# Tuning a nanobody against a DUF732 domain protein

The starting design is a 114-residue nanobody (VHH) set against a largely helical, acidic surface of a DUF732 domain-containing protein from Acidimicrobiales. All structures and outcomes here are model predictions, with no binding measured.

Target: MTFRSLVLATVLVGGVLAGCGGDDRPSDAAWSVIWDGERGLVPTEAELTAGGRDLCDELVGLYRERFDDLMPTPSEGLDDAVDAWTEQAEQIAFECPTDPEILAAEYEALRRLEAEIDAGLAAG

Starting nanobody: DVQLQESGGGLVQAGGSLRLSCAASGSLSDFSVVGWWRQAPGKEREFVARINKYGKTFLADSVKGRFTISIDSAENTLALQMNRLKPEDTAVYYCFARRSTDYWGQGTQVTVSS

Co-folded model of the target and the binder:
């Protein structure tokens, strides 16, 4: 009784706490729909250049409001990559660079993080 | 696959107006962004306007105050209202829609005569 009760109580308590923390991640397929929808909000270099400061200012607010929907990801490995991608997108909008070389470098970093995320989804 | 078809292009005098429409085979609400680009002869394709899935619109500086972008949800069409047209607005206008990738229409010619 004590052994069985302790194991059962530990499993129920541990399962609820650990399961909520560890087992509540979305599937790759469910998360991929969210990922596609939210990453599509990020403009191309050409769009950002044409939209200028006014577009950058909207994106700062939009990203802050919407990118929380990307968490949790399907796996712990993707958490870091998605956090880094989000920070990079926010940095681009906040800095709003007008120098084409700076903008291109910032977008290259963003695309590399997107490729890392996409590769992580395919491996999963 | 998503199919996009533009209409409403034509010849107009400077100062005039045109309304472009883009019909989509799928629901426009399923895209992150929909919008318009244009390409003048001998130039690269340039951004004109976009509207995102949350209803936020942006227009390029060259068309702000003259152009308006909207979605007609009942007709599932994207529209571009172009007022006070100038000869430099002459171009092929392309509808686009973005999900995981960009989908493009075939283009419609707009010609603004002086």
């Amino acid at each position: 009784m004590t052994f069985r009760s302790l194991v059962l109580a530990t499993v129920l308590v541990g399962g609820v706490l650990a399961g909520c923390g560890g087992d509540d991640r979305p599937s790759d397929a469910a998360w991929s729909v969210i990922w596609d929808g939210e990453r599509g909000l990020v403009p191309t270099e050409a769009e950002l250049t044409a939209g200028g400061r006014d577009l950058c200012d909207e994106l700062v607010g939009l990203y802050r409001e919407r990118f929380d929907d990307l968490m949790p990801t399907p796996s712990e490995g993707l958490d870091d990559a998605v956090d880094a991608w989000t920070e990079q997108a926010e940095q681009i909008a906040f800095e709003c660079p007008t120098d084409p070389e700076i903008l291109a470098a910032e977008y290259e970093a963003l695309r590399r993080l997107e490729a890392e995320i996409d590769a992580g989804l395919a491996a999963g | 696959d998503v199919q996009l078809q533009e209409s409403g292009g034509g010849l107009v005098q400077a100062g005039g107006s045109l309304r472009l429409s883009c019909a989509a085979s799928g629901s426009l609400s399923d895209f992150s962004v929909v919008g318009w680009w244009r390409q003048a002869p001998g130039k690269e394709r340039e951004f004109v306007a976009r509207i995102n899935k949350y209803g936020k619109t942006f227009l390029a500086d060259s068309v702000k105050g003259r152009f308006t972008i909207s979605i007609d949800s009942a007709e599932n069409t994207l529209a571009l209202q172009m007022n006070r047209l100038k000869p430099e607005d002459t171009a092929v206008y392309y509808c686009f829609a973005r999900r995981s990738t960009d989908y493009w229409g075939q283009g419609t010619q707009v010609t603004v005569s002086s």

Numbering runs sequentially along each chain, not by an antibody scheme. The nanobody's CDR1 lies by target Asp36, Gly37 and Gly40, and CDR2 stretches across target Glu38, Leu41 and Asp54. CDR3 reaches target Asp36 and Glu47, while framework Trp37 and Phe47 rest against target Ala46 and Ala50, respectively.

Every mutation is in the nanobody. Each variant is compared with the working design, the best so far.

## 1. S32F+R98L

Ser32 in CDR1 hydrogen-bonds to the target backbone at Asp36 and Gly37, and Arg98 in CDR3 salt-bridges to target Glu47. Both touch target Gly40. Is S32F+R98L expected to enhance or reduce affinity?

Prediction: Expected to reduce it greatly. No reliable complex emerges. Added bulk or lost polar bonds could be responsible, and the mutations cannot be separated.

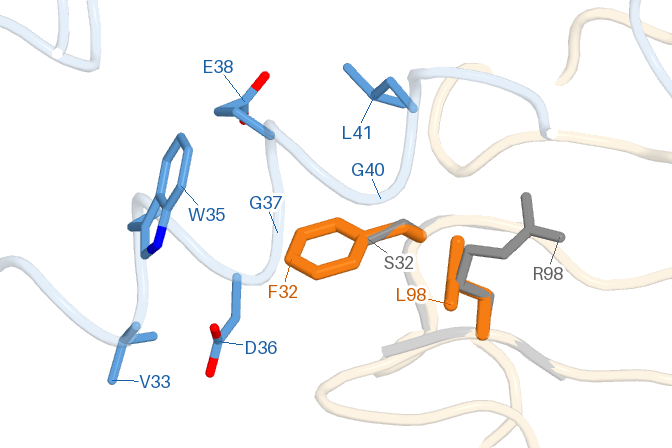
S32F+R98L overlaid on the earlier pose near Asp36, Gly37 and Gly40, with old side chains gray, new ones orange and target residues blue. The close-ups each come from a single predicted structure, whose polar contacts are dashed; the text goes by what most predictions agree on, which may be fewer bonds.

## 2. K53R

Lys53 in CDR2 forms a salt bridge with target Glu38. How does K53R affect affinity?

Prediction: Computed affinity falls sharply, and the binding pose becomes uncertain. The charge is preserved, so arginine's broader tip may fit poorly, though the contacts do not settle this.

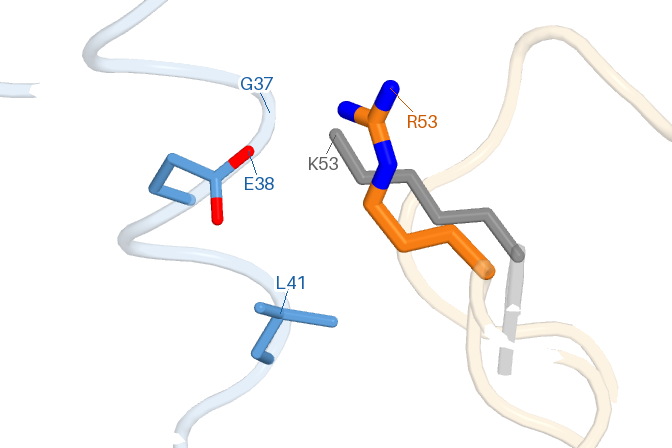
K53R on the earlier pose, with target Gly37, Glu38 and Leu41.

## 3. Y54F

Tyr54 in CDR2 hydrogen-bonds to target Glu38 and leans on Leu41, Leu62 and Arg66. Is Y54F a good or bad idea for binding?

Prediction: A bad idea, as modelled binding drops. Phenylalanine keeps the packing but loses the hydrogen bond, suggesting that the hydroxyl matters.

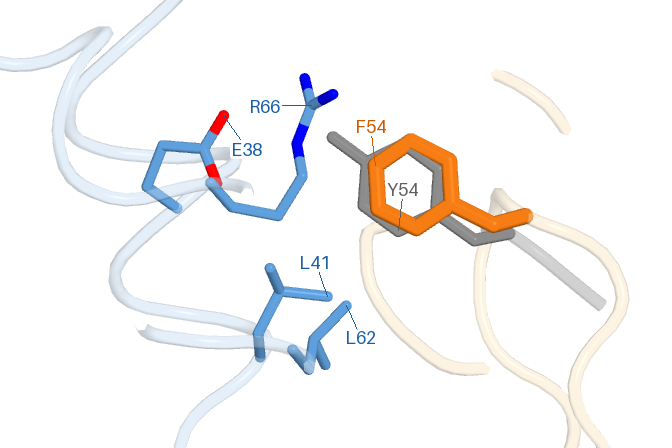
Y54F with target Glu38, Leu41, Leu62 and Arg66.

## 4. S32R

Ser32 sits against the target backbone around Gly37 and Gly40. Would S32R hurt binding?

Prediction: Yes, it is predicted to hurt badly. The model cannot place the nanobody with confidence. Although the target is acidic, this spot probably has no room for arginine.

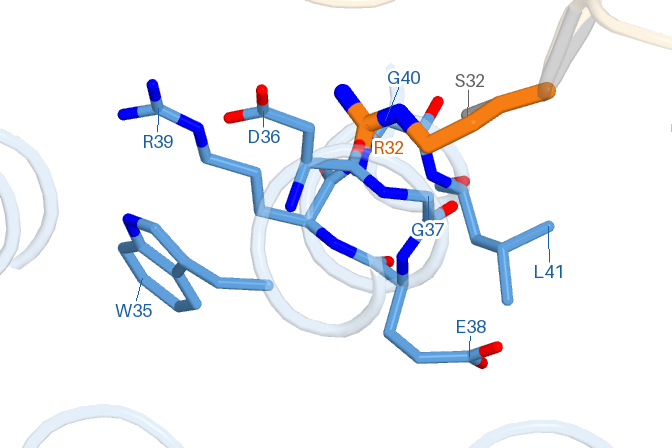
S32R on the earlier pose, with target Asp36, Gly37 and Gly40.

## 5. S100D

Ser100 in CDR3 rests against target Asp36. Does S100D favour or disfavour complex formation?

Prediction: It strongly disfavours it, leaving no dependable pose. Repulsion between the two aspartates is a likely cause.

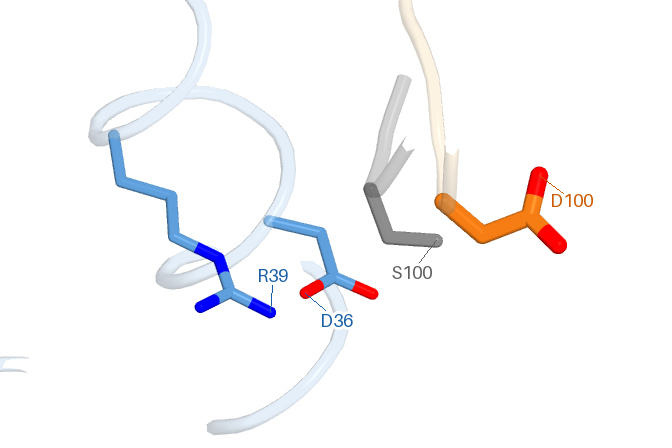
S100D on the earlier pose, with target Asp36 and Arg39.

## 6. R50I+T57K

In CDR2, Arg50 salt-bridges to target Glu47 and hydrogen-bonds to the backbone of target Leu41, while Thr57 makes no lasting contact. Should R50I+T57K raise or lower affinity?

Prediction: Expected to lower it greatly, with no clear docking arrangement. Isoleucine can make neither of arginine's bonds, although Lys57 may contribute too.

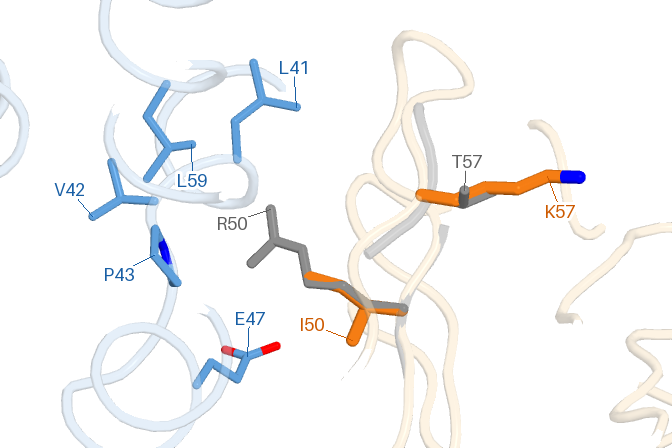
R50I+T57K on the earlier pose, with target Leu41 and Glu47.

## 7. F58D

Phe58 in CDR2 lies against target Asp54 and Leu55. What does F58D do to affinity?

Prediction: Modelled affinity decreases steeply, and the complex is poorly defined. Aspartate probably gives up hydrophobic packing while bringing negative charge to an acidic helix.

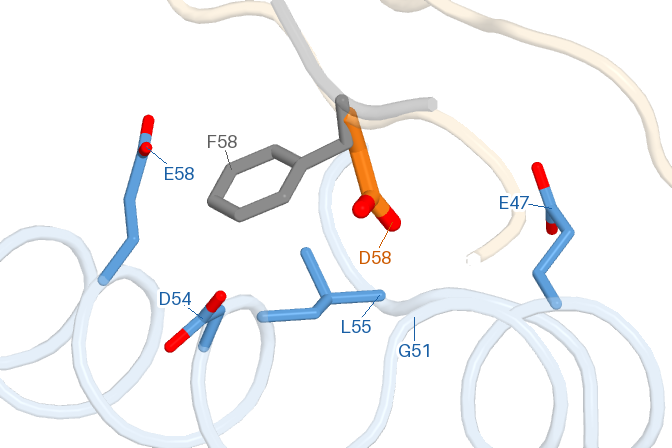
F58D on the earlier pose, with target Asp54, Leu55 and Glu58.

## 8. R50W

Arg50 links target Glu47 and the Leu41 backbone. Is R50W a good move for binding?

Prediction: No, computed binding drops heavily, and no convincing pose remains. This lone substitution suggests that bulk cannot replace arginine's charge and flexible reach.

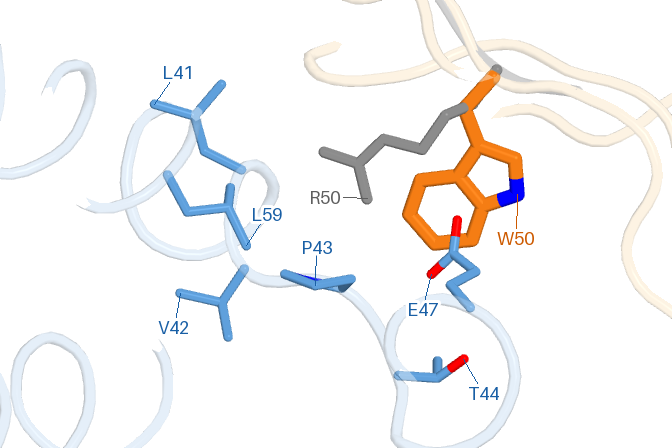
R50W on the earlier pose, with target Leu41, Pro43 and Glu47.

## 9. V33G+Y54P

Val33 in CDR1 grazes target Gly40 and Leu41, while Tyr54 bonds to target Glu38 and covers Leu41, Leu62 and Arg66. Would V33G+Y54P weaken binding?

Prediction: Yes, severely, with no trustworthy complex modelled. The tyrosine ring and hydroxyl are gone, and either glycine or proline could reshape its loop.

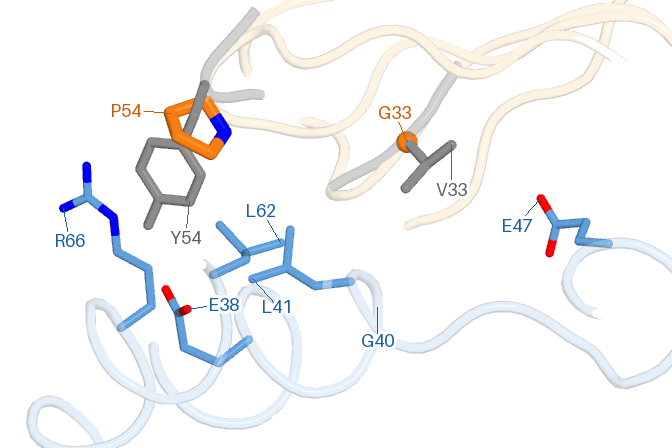
V33G+Y54P on the earlier pose, with target Glu38, Leu41 and Leu62.

## 10. D102E

Asp102 in CDR3 has no consistent target contact. Is complex formation favoured or disfavoured by D102E?

Prediction: Favoured, and this becomes the working design. Glu102 lies near target Glu47, a like-charge pairing that cannot explain the gain. However, binder Arg98 gains hydrogen bonds to the target backbone at Gly40 and Val42, and binder Ser32 now contacts target Leu41. The longer side chain may help indirectly by repositioning CDR3.

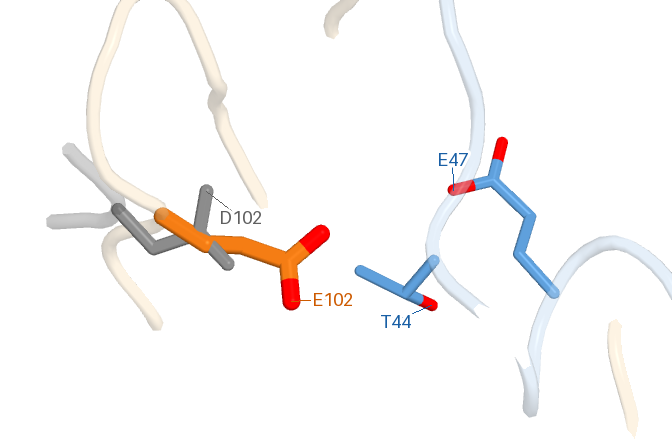
D102E with target Thr44 and Glu47.

## 11. R50P+S100A

Arg50 pairs with target Glu47, and Ser100 touches target Asp36. Is R50P+S100A likely to enhance or reduce affinity?

Prediction: Expected to reduce it greatly, and the model finds no secure pose. Proline removes the salt bridge and may distort the backbone, while alanine's share is unknown.

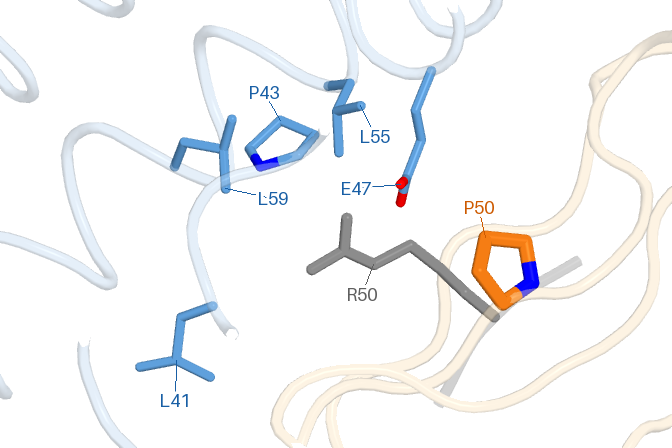
R50P on the earlier pose, with target Leu41, Pro43 and Glu47.

## 12. V33L+S100Q

Val33 brushes target Gly40 and Leu41, and Ser100 meets target Asp36. How does affinity respond to V33L+S100Q?

Prediction: Computed affinity falls steeply, and the placement becomes unreliable. Both side chains grow, so crowding is possible, but neither can be singled out.

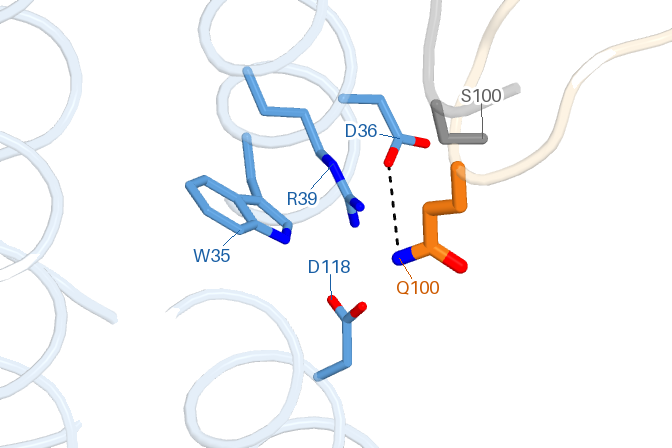
S100Q with target Trp35, Asp36 and Arg39.

## 13. S32A+V34T

Ser32 now hydrogen-bonds to the backbone of target Gly37 and touches Gly40 and Leu41. Binder Val34 makes no regular target contact. Is S32A+V34T a good or bad idea?

Prediction: A good idea, as modelled affinity rises, and both mutations join the working design. Ala32 keeps the packing without the hydrogen bond, Thr34 stays out of contact, and binder Ser100 gains target Arg39. Small size may matter more than polarity at position 32, though neither mutation can take sole credit.

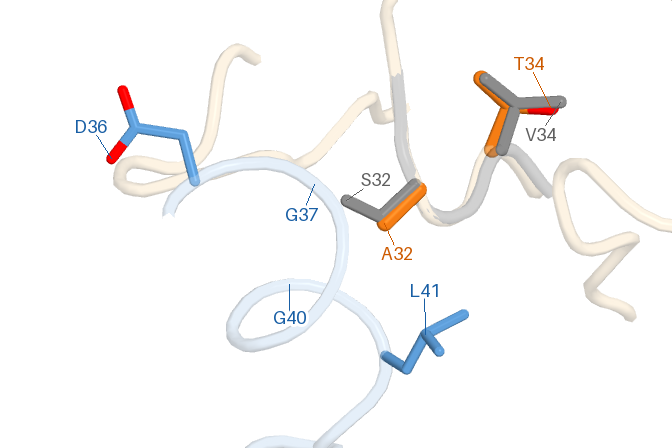
S32A+V34T with target Gly37, Gly40 and Leu41.

## 14. N52D

Asn52 in CDR2 lightly touches target Leu41, Glu58 and Leu62. Would N52D hurt binding?

Prediction: No, it should help, and it is carried forward. Asp52 still only skims target Leu41 and Leu62, and no longer reaches Glu58. These contacts do not explain the improvement.

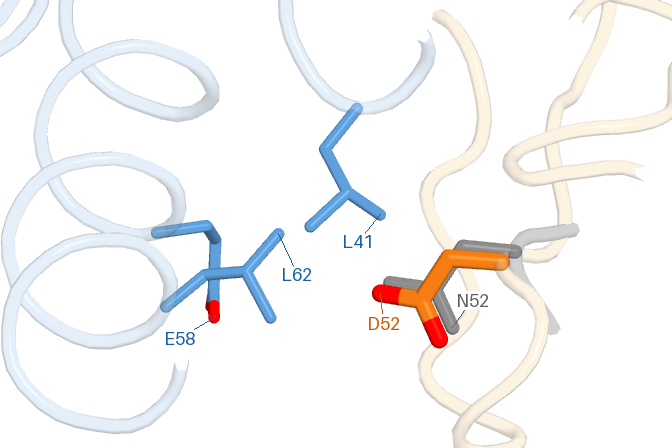
N52D with target Leu41, Glu58 and Leu62.

## 15. S100K

Ser100 now rests on target Asp36 and Arg39. Does S100K favour or disfavour the complex?

Prediction: Neither appreciably, so the working design keeps serine. Lys100 retains both contacts but brings positive charge near target Arg39, perhaps offsetting any attraction to Asp36.

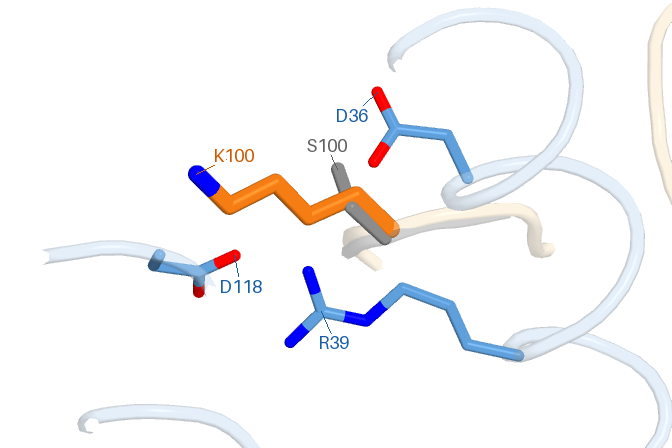
S100K with target Asp36, Arg39 and Asp118.

## 16. Y54F

In the current working design, Tyr54 bonds to target Glu38 and packs against Leu41 and Arg66. Is Y54F expected to enhance or reduce affinity here?

Prediction: Expected to reduce it. Again the packing survives and the hydrogen bond disappears, strengthening the case for the hydroxyl.

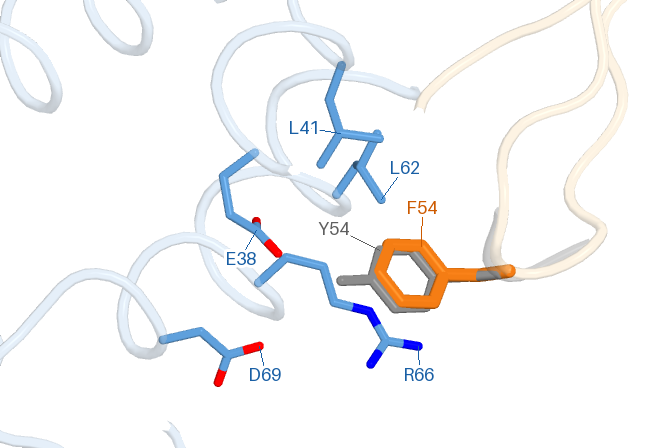
Y54F with target Glu38, Leu41 and Arg66.

## 17. R50G+K56R

Arg50 bonds to target Glu47 and the Leu41 backbone, while Lys56 in CDR2 salt-bridges to target Glu58. What is the effect of R50G+K56R on affinity?

Prediction: Modelled affinity decreases sharply, with no credible pose. Losing Arg50 fits the earlier results at that position, but K56R is not tested alone.

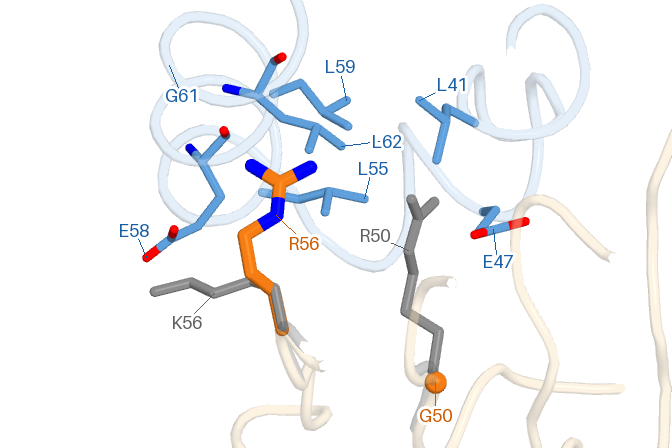
R50G+K56R on the earlier pose, with target Leu41, Glu47 and Glu58.

## 18. E102D

Glu102 sits near the like charge of target Glu47. Is E102D a good or bad idea for binding?

Prediction: A bad idea, as computed binding drops and the working design keeps glutamate. Asp102 just grazes target Thr44. Binder Asp52 gains packing against target Leu41, but binder Ala32 loses it, and binder Arg98 loses its bonds to the target backbone at Gly40 and Val42. This reversal supports an indirect role for Glu102.

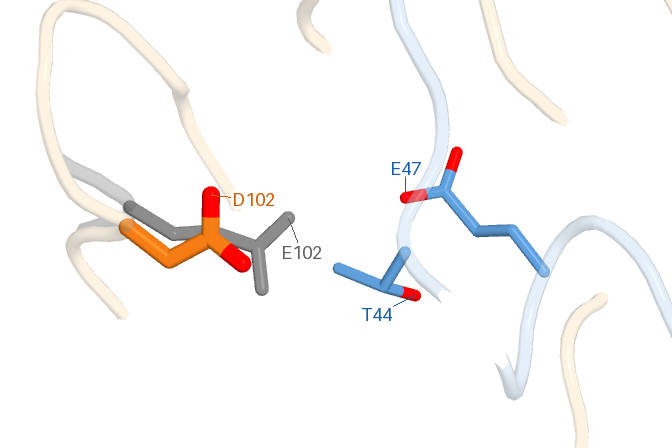
E102D with target Thr44 and Glu47.

## The resulting design

The best design carries S32A+V34T+N52D+D102E. It is predicted to bind far better than the start, with a confidently modelled interface.

Final nanobody: DVQLQESGGGLVQAGGSLRLSCAASGSLSDFAVTGWWRQAPGKEREFVARIDKYGKTFLADSVKGRFTISIDSAENTLALQMNRLKPEDTAVYYCFARRSTEYWGQGTQVTVSS

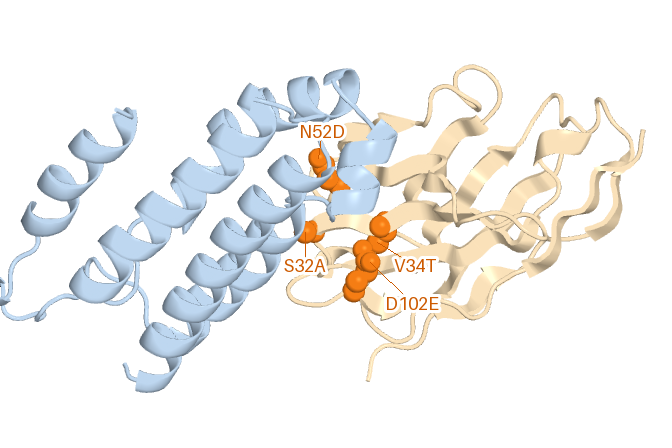
The final complex, with the target pale blue, the nanobody pale orange and changed side chains as orange spheres.

## What this target wants

The predictions favour positive side chains facing the target's acids: binder Arg50 and Arg98 at Glu47, Lys53 at Glu38, Lys56 at Glu58 and Lys64 at Asp54. Both arginines also bond to the target backbone between Gly40 and Val42. Single mutations support Arg50 and Lys53, while the others rest mainly on modelled contacts.

Aromatic residues supply packing. Binder Tyr54 covers target Leu41 and offers its hydroxyl to Glu38, and binder Phe58 lies against target Gly51, Asp54 and Leu55. Framework Trp37 and Phe47, untested here, cover the target around Ala46 and Ala50.

The predictions also favour a small residue at binder position 32, as in the Ala32 and Thr34 pair, along with aspartate at 52 and glutamate at 102. They argue against bulk at 32, aspartate at 58 or 100, and replacing Arg50. Even the conservative swaps K53R, Y54F and E102D are predicted to weaken binding.